Engineer: The target is bacterial 6,7-dimethyl-8-ribityllumazine synthase: MYREINRTQVPQDIAKDFKIAVVYASWHPEIIDKLIEGAKSTAIEANVPEENLQYFQVAGSYEIPQMVECLARSQTYAAIVPLGCVVQGRTNHFDLICNMLSTSLDQIGRKHAVAVSFGIVTAKDMDQAISRADGTKGNKGQEAMNAALSLAVSMKSAQ

The starting binder is a nanobody: QVQLVESGGGLVQVGGSLRLSCVVSGSIGRINFLGWYRQAPGKRREMVADISRSGTAFYAGSVKGRFTISRDNAKKTSYLQMNNVKPEDTGVYYCRLLQNQTYWGQGTQVTVSS

Backbone model:
Amino acid sequence: MYREINRTQVPQDIAKDFKIAVVYASWHPEIIDKLIEGAKSTAIEANVPEENLQYFQVAGSYEIPQMVECLARSQTYAAIVPLGCVVQGRTNHFDLICNMLSTSLDQIGRKHAVAVSFGIVTAKDMDQAISRADGTKGNKGQEAMNAALSLAVSMKSAQ
Amino acid sequence: QVQLVESGGGLVQVGGSLRLSCVVSGSIGRINFLGWYRQAPGKRREMVADISRSGTAFYAGSVKGRFTISRDNAKKTSYLQMNNVKPEDTGVYYCRLLQNQTYWGQGTQVTVSS
Repeated sequence: MYREINRTQVPQDIAKDFKIAVVYASWHPEIIDKLIEGAKSTAIEANVPEENLQYFQVAGSYEIPQMVECLARSQTYAAIVPLGCVVQGRTNHFDLICNMLSTSLDQIGRKHAVAVSFGIVTAKDMDQAISRADGTKGNKGQEAMNAALSLAVSMKSAQ
Repeated sequence: QVQLVESGGGLVQVGGSLRLSCVVSGSIGRINFLGWYRQAPGKRREMVADISRSGTAFYAGSVKGRFTISRDNAKKTSYLQMNNVKPEDTGVYYCRLLQNQTYWGQGTQVTVSS
């Protein structure tokens, strides 16, 4: 059974002024490419100017929180969208890495008052990982960008 | 080490067609986007089209349906097919490669004459 992707509509007049950082890992490049495509598509649909999307590459998912905090500390970005892929069959520390990623990214967003979404595919195997990026079961990059933009709008309104 | 060379610019009549090419020399990473941006006199440089390594294309609203971006990964080349050109399409067209950092070509002039 195929389900349409649910999207929160982002007010386009507000998002046009947002600067967005996209932080992506290099591991599993075919999956990461699809995540970046999804995130970029979502930002364009929300009228974020291309010049306001800035991309930062890191080696692996372990490095993502450090780059995200560096960027959050700058206070330059309305939102930060981390993109990564962790596959259980390729690491003996799957649960540890996934818990570190989710906890660290939440803490950074709260500490610096910056919208930080969770665009990390965590999957049992490569088939599941691919399905989370290729449109078969949605696109995690699209979801993460939408969540980041929606949160950034809400945080701006609460100020 | 990475260099981008545009070609194919020139004078074109309103409603006409033009094809731009961009050849990349040097290393292209496995995660990259090739794109075309343009700058009209007195305006900021804006995205025209962008294309991922897998061939997913993105377009500015003002050119959607008229322009087509494509790429040949073996030749490290991107192409911008410009159809039904308008005076507003006049400007300097820059090739861009996004990978570990952003690389720009030197630009090629496109002038649409009425």

Where does it sit?

Analyst: Across the target's helical residues P29, I36, E37, K40, S41, I44 and E50, and its strand residues Y24 and Y55. Numbering is sequential along each chain, not an antibody scheme. The complexes are modeled, so every contact and binding outcome is a prediction rather than a measurement.

Engineer: The first step is I31V/L98V. In CDR1, I31 touches target Y24, P29 and I32; in CDR3, L98 touches target Y55. True or false: predicted binding weakens.

Analyst: True, and the model cannot place the binder confidently. The shorter valines may lose hydrophobic contact. The starting design remains the parent.

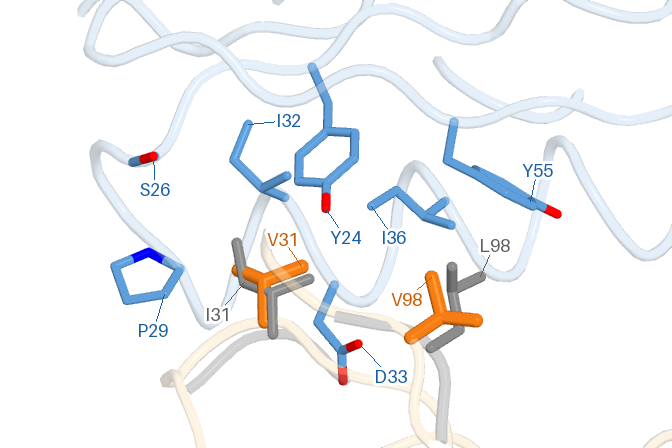
I31V/L98V near target Y24, P29 and Y55, with old side chains gray, new ones orange and target residues blue. These views use one predicted model apiece and draw its polar contacts as dashes; the text follows the consensus of the predictions, so the two can differ.

Engineer: Take F33K/T56R. F33 rests on target I36 and E37, and T56 in CDR2 hydrogen-bonds to that glutamate. Is the predicted binder stronger or weaker?

Analyst: Far weaker, with no reliable pose. Burying a charge where a ring covered target I36 may outweigh any attraction to E37, though either mutation could be responsible.

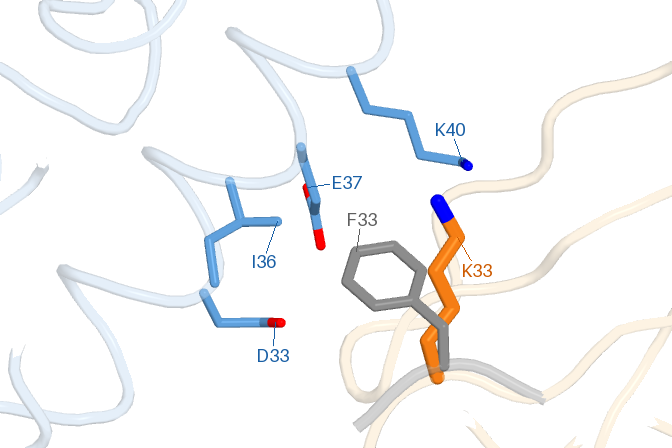
F33K laid onto the parent's pose, near target I36, E37 and K40.

Engineer: S52 in CDR2 also hydrogen-bonds to target E37. Which way does predicted affinity move with S52R?

Analyst: Sharply downward, and the placement becomes uncertain. Despite its complementary charge, arginine probably cannot fit where the small hydroxyl meets the carboxylate.

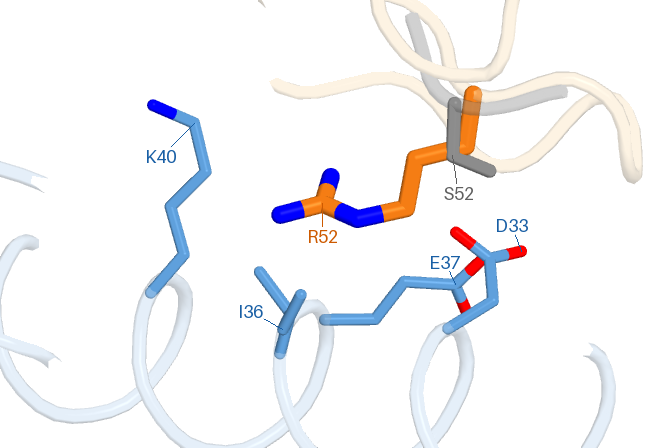
S52R laid onto the parent's pose, near target D33, E37 and K40.

Engineer: N32H changes a CDR1 residue that only grazes target D33. True or false: the variant is expected to bind less well.

Analyst: False; it is predicted to bind better and becomes the parent. H32 hydrogen-bonds to target D33 and lies against Y24 and I36, so its ring seems to fill unused space. Binder R30 gains a salt bridge to target D33, while binder I31 loses its packing.

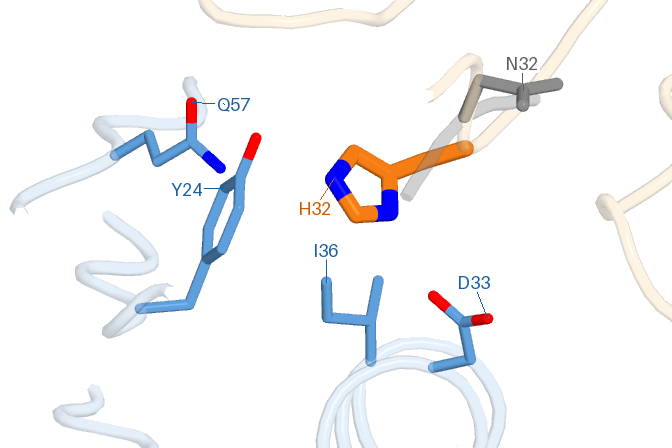
N32H beside target Y24, D33 and I36.

Engineer: Next is R30D/L98R. Besides that salt bridge, R30 touches target P29, and L98 still meets target Y55. Stronger or weaker in the model?

Analyst: Weaker. D30 has no stable contact, plausibly because target D33 repels it, while R98 still meets Y55. Binder R53 now pairs with target D33, but H32 loses its hold on D33 and I36, and binder Q99 loses its backbone hydrogen bond to target Y24.

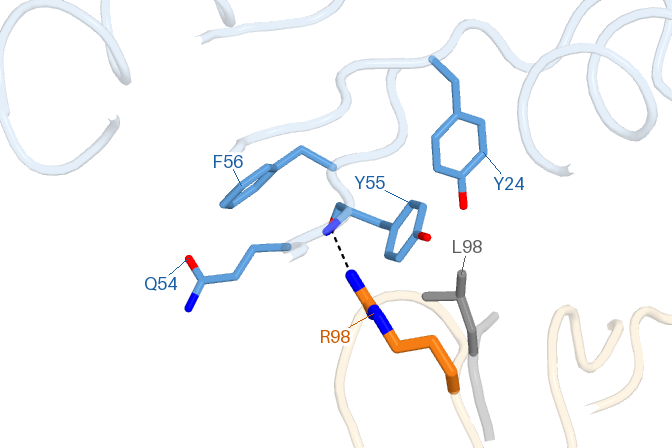
L98R beside target Y24 and Y55.

Engineer: Binder R53 skims target D33, and binder N100 skims target Y24, Y55 and Q57. Where does computed affinity go with R53I/N100S?

Analyst: It stays about level, and the parent is kept. I53 settles against target D33 and S100 remains marginal, suggesting that neither original side chain contributes much.

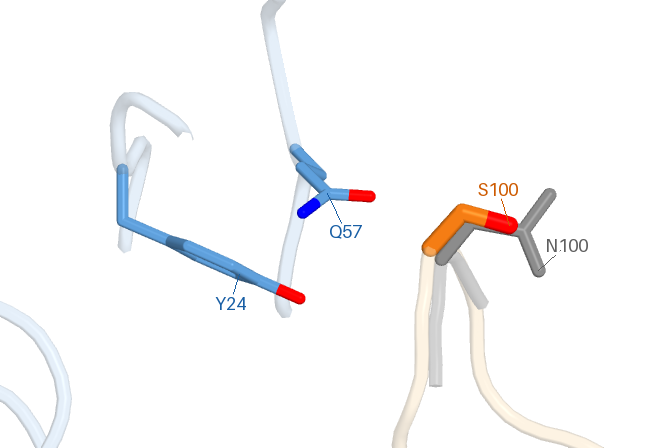
N100S near target Y24 and Q57.

Engineer: L98F replaces the leucine on target Y55. True or false: modeled binding falls below the parent's.

Analyst: True. Yet F98 reaches both target Y24 and Y55, and binder N100 gains packing on target Q57. The contacts do not explain the decline.

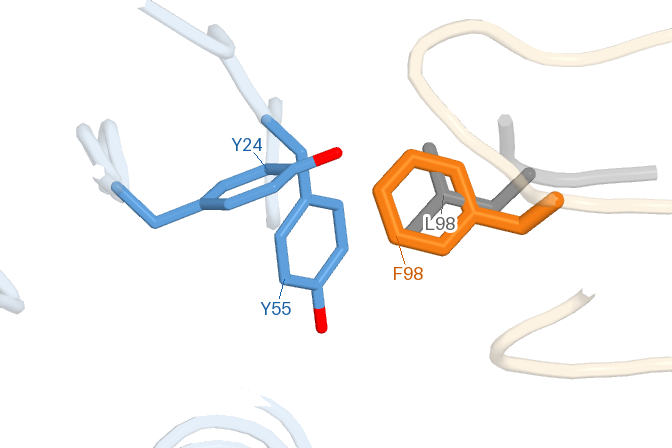
L98F with target Y24 and Y55.

Engineer: Consider F33M/F58Y. F33 now touches target I36 and K40, while F58 in CDR2 covers target K40, S41 and I44. A stronger or weaker predicted binder?

Analyst: A much weaker one, without a dependable pose. Methionine may miss the flat ring's packing, or tyrosine's hydroxyl may fit poorly; this step cannot separate them.

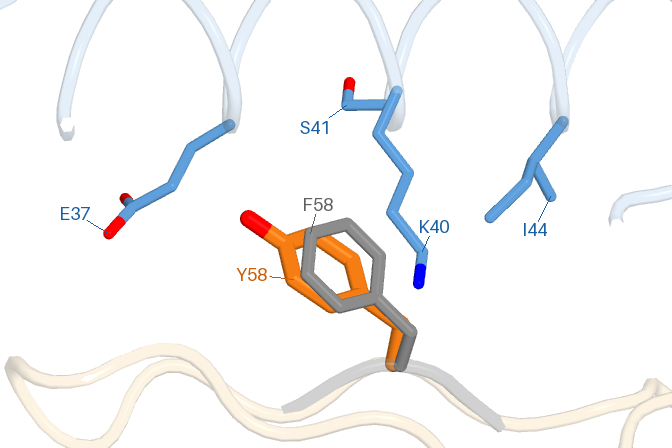
F58Y laid onto the parent's pose, near target K40, S41 and I44.

Engineer: S52K/S54R replaces two serines that hydrogen-bond to target E37. Which direction does expected affinity take?

Analyst: Steeply downward, and no convincing complex emerges. As with S52R, long cations seem unable to replace short hydroxyls around this glutamate.

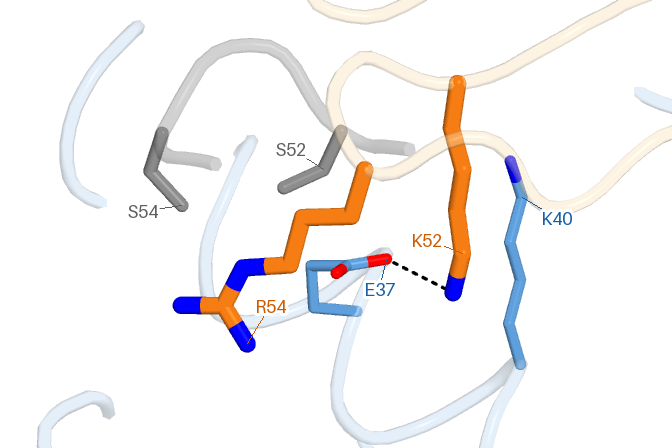
S52K/S54R near target E37 and K40.

Engineer: Binder D50 forms a salt bridge with target K40 but lies near the like-charged target E50. True or false: D50W lowers predicted affinity.

Analyst: True, by a wide margin, and the pose is uncertain. Losing the bridge and adding bulk probably cost more than easing the repulsion saves.

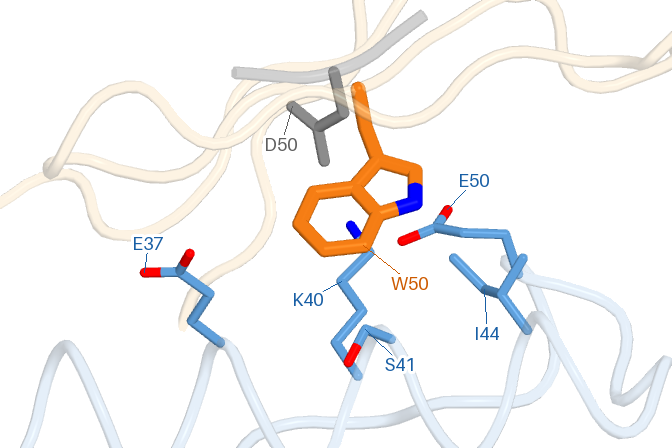
D50W near target K40, I44 and E50.

Engineer: Now H32I/Q99M. H32 contacts target Y24, I36 and D33, and Q99 bonds through its backbone to target Y24. Is the modeled binder stronger or weaker?

Analyst: Stronger, and it becomes the parent. Binder I32 keeps the packing on target Y24 and I36 without the D33 hydrogen bond, and M99 keeps the backbone bond. A nonpolar side chain may suit that patch better, but neither mutation is isolated.

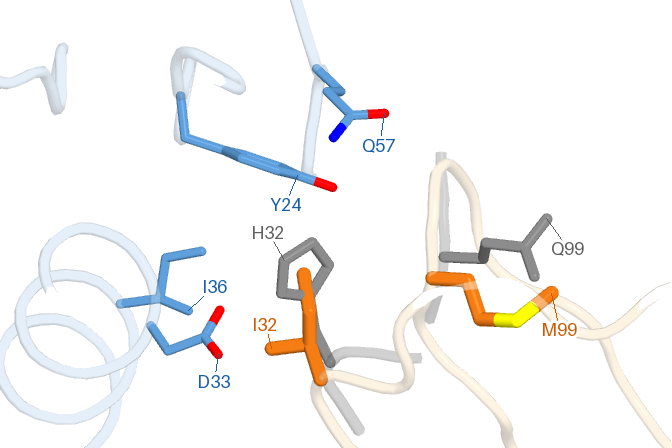
H32I/Q99M near target Y24, D33 and I36.

Engineer: F33 now lies on target I36, K40 and Y55. Binder R96 pairs with target E50, close to the positive K40. Where does F33D/R96H send predicted affinity?

Analyst: Far down, with no trustworthy placement. Aspartate brings charge to a largely nonpolar patch, and the shorter, mostly neutral histidine probably loses the salt bridge. Either could hurt.

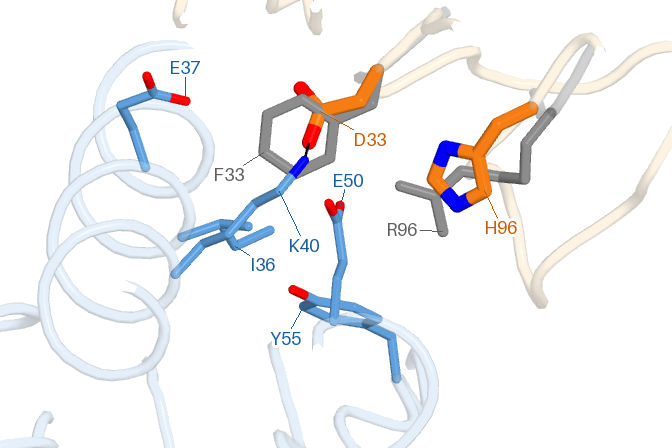
F33D/R96H near target I36, K40, E50 and Y55.

Engineer: For R30Y/N100S, R30 contacts target P29 and D33, while N100 brushes target Y24 and Q57. True or false: computed binding gets worse.

Analyst: False; it is predicted to bind about as well, and the parent stays. Y30 touches target P29 and hydrogen-bonds to D33, perhaps replacing the salt bridge. S100 remains peripheral, and binder framework R44 gains a bridge to target E51.

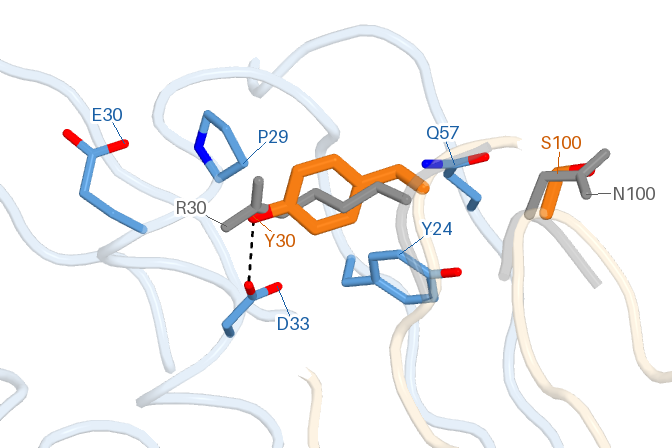
R30Y/N100S near target Y24, P29, D33 and Q57.

Engineer: R30V/F58M changes that same arginine and the ring lying across target E37, K40, S41 and I44. Stronger or weaker, by prediction?

Analyst: Far weaker, and the model finds no secure pose. Valine cannot pair with target D33, and flexible methionine may cover the helix poorly. Their shares of the loss are unclear.

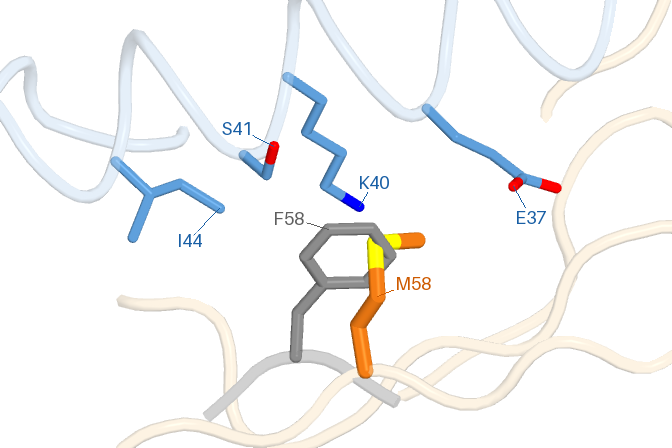
F58M near target E37, K40, S41 and I44.

Engineer: R30K/M99L alters the arginine on target P29 and D33, and the methionine whose backbone bonds to target Y24. Which way does modeled affinity move?

Analyst: Downward. L99 keeps the backbone bond, but K30 loses the salt bridge and scarcely reaches target P29. Positive charge alone seems insufficient there, though M99L may contribute.

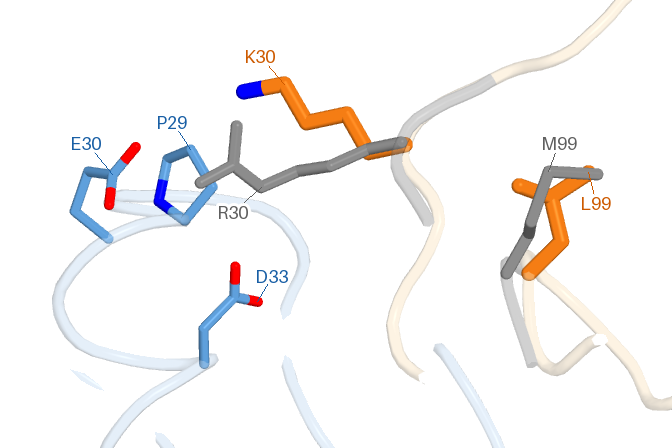
R30K/M99L, with target P29, E30 and D33.

Engineer: In F58W/N100A, F58 spans target E37, K40, S41 and I44, while N100 hardly meets target Y24 and Q57. True or false: predicted binding is poorer than the parent's.

Analyst: False; it is predicted to bind better, and both mutations are kept. W58 lies on target E37, K40 and I44 and hydrogen-bonds to S41, while A100 stays marginal. The indole's broad face and NH donor plausibly explain the gain, although A100 may share in it.

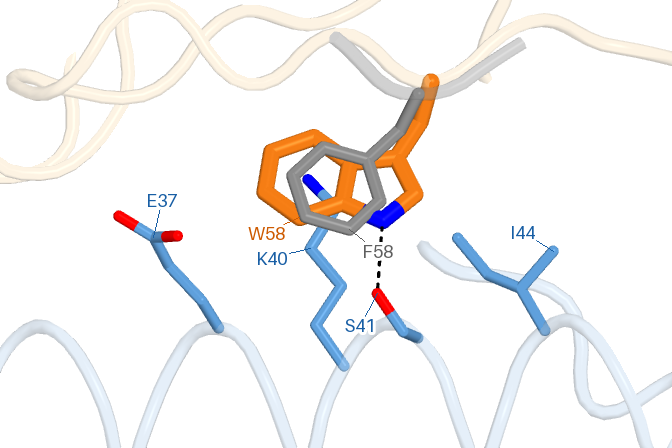
F58W beside target E37, K40, S41 and I44.

Engineer: Which design comes out best overall?

Analyst: The one carrying N32I/F58W/Q99M/N100A, predicted to bind far better than the start, with a confidently modeled interface: QVQLVESGGGLVQVGGSLRLSCVVSGSIGRIIFLGWYRQAPGKRREMVADISRSGTAWYAGSVKGRFTISRDNAKKTSYLQMNNVKPEDTGVYYCRLLMAQTYWGQGTQVTVSS

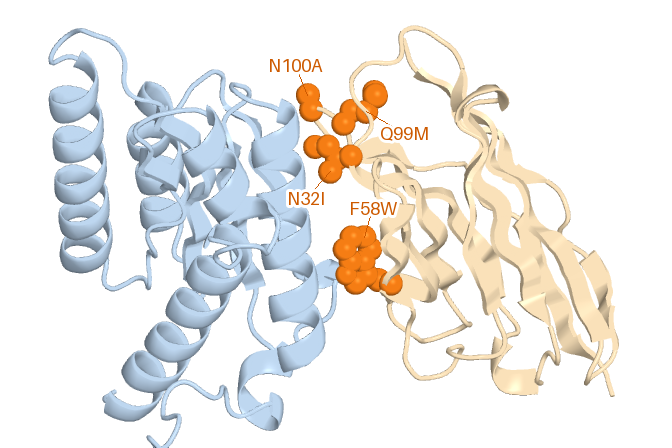
The final complex, with the target pale blue, the binder pale orange and side chains that differ from the start as orange spheres.

Engineer: What does this target want from a binder?

Analyst: The predictions favor nonpolar cover for target Y24, I36 and Y55, supplied by binder I32, F33 and L98, alongside a backbone hydrogen bond from binder position 99. They favor small hydroxyls at binder 52, 54 and 56 around target E37, and tryptophan at 58 along the helix by target S41. The best design also keeps salt bridges from binder R30, D50 and R96 to target D33, K40 and E50, respectively. Tyrosine appears tolerable at binder 30, and positions 53 and 100 look permissive.

The clearest things to avoid in the binder are arginine at 52, tryptophan at 50 and phenylalanine at 98. Replacing F33, or putting tyrosine or methionine at 58, also looks unfavorable, though only in paired mutations. In these models, neither an opposite charge nor an extra contact guarantees a gain.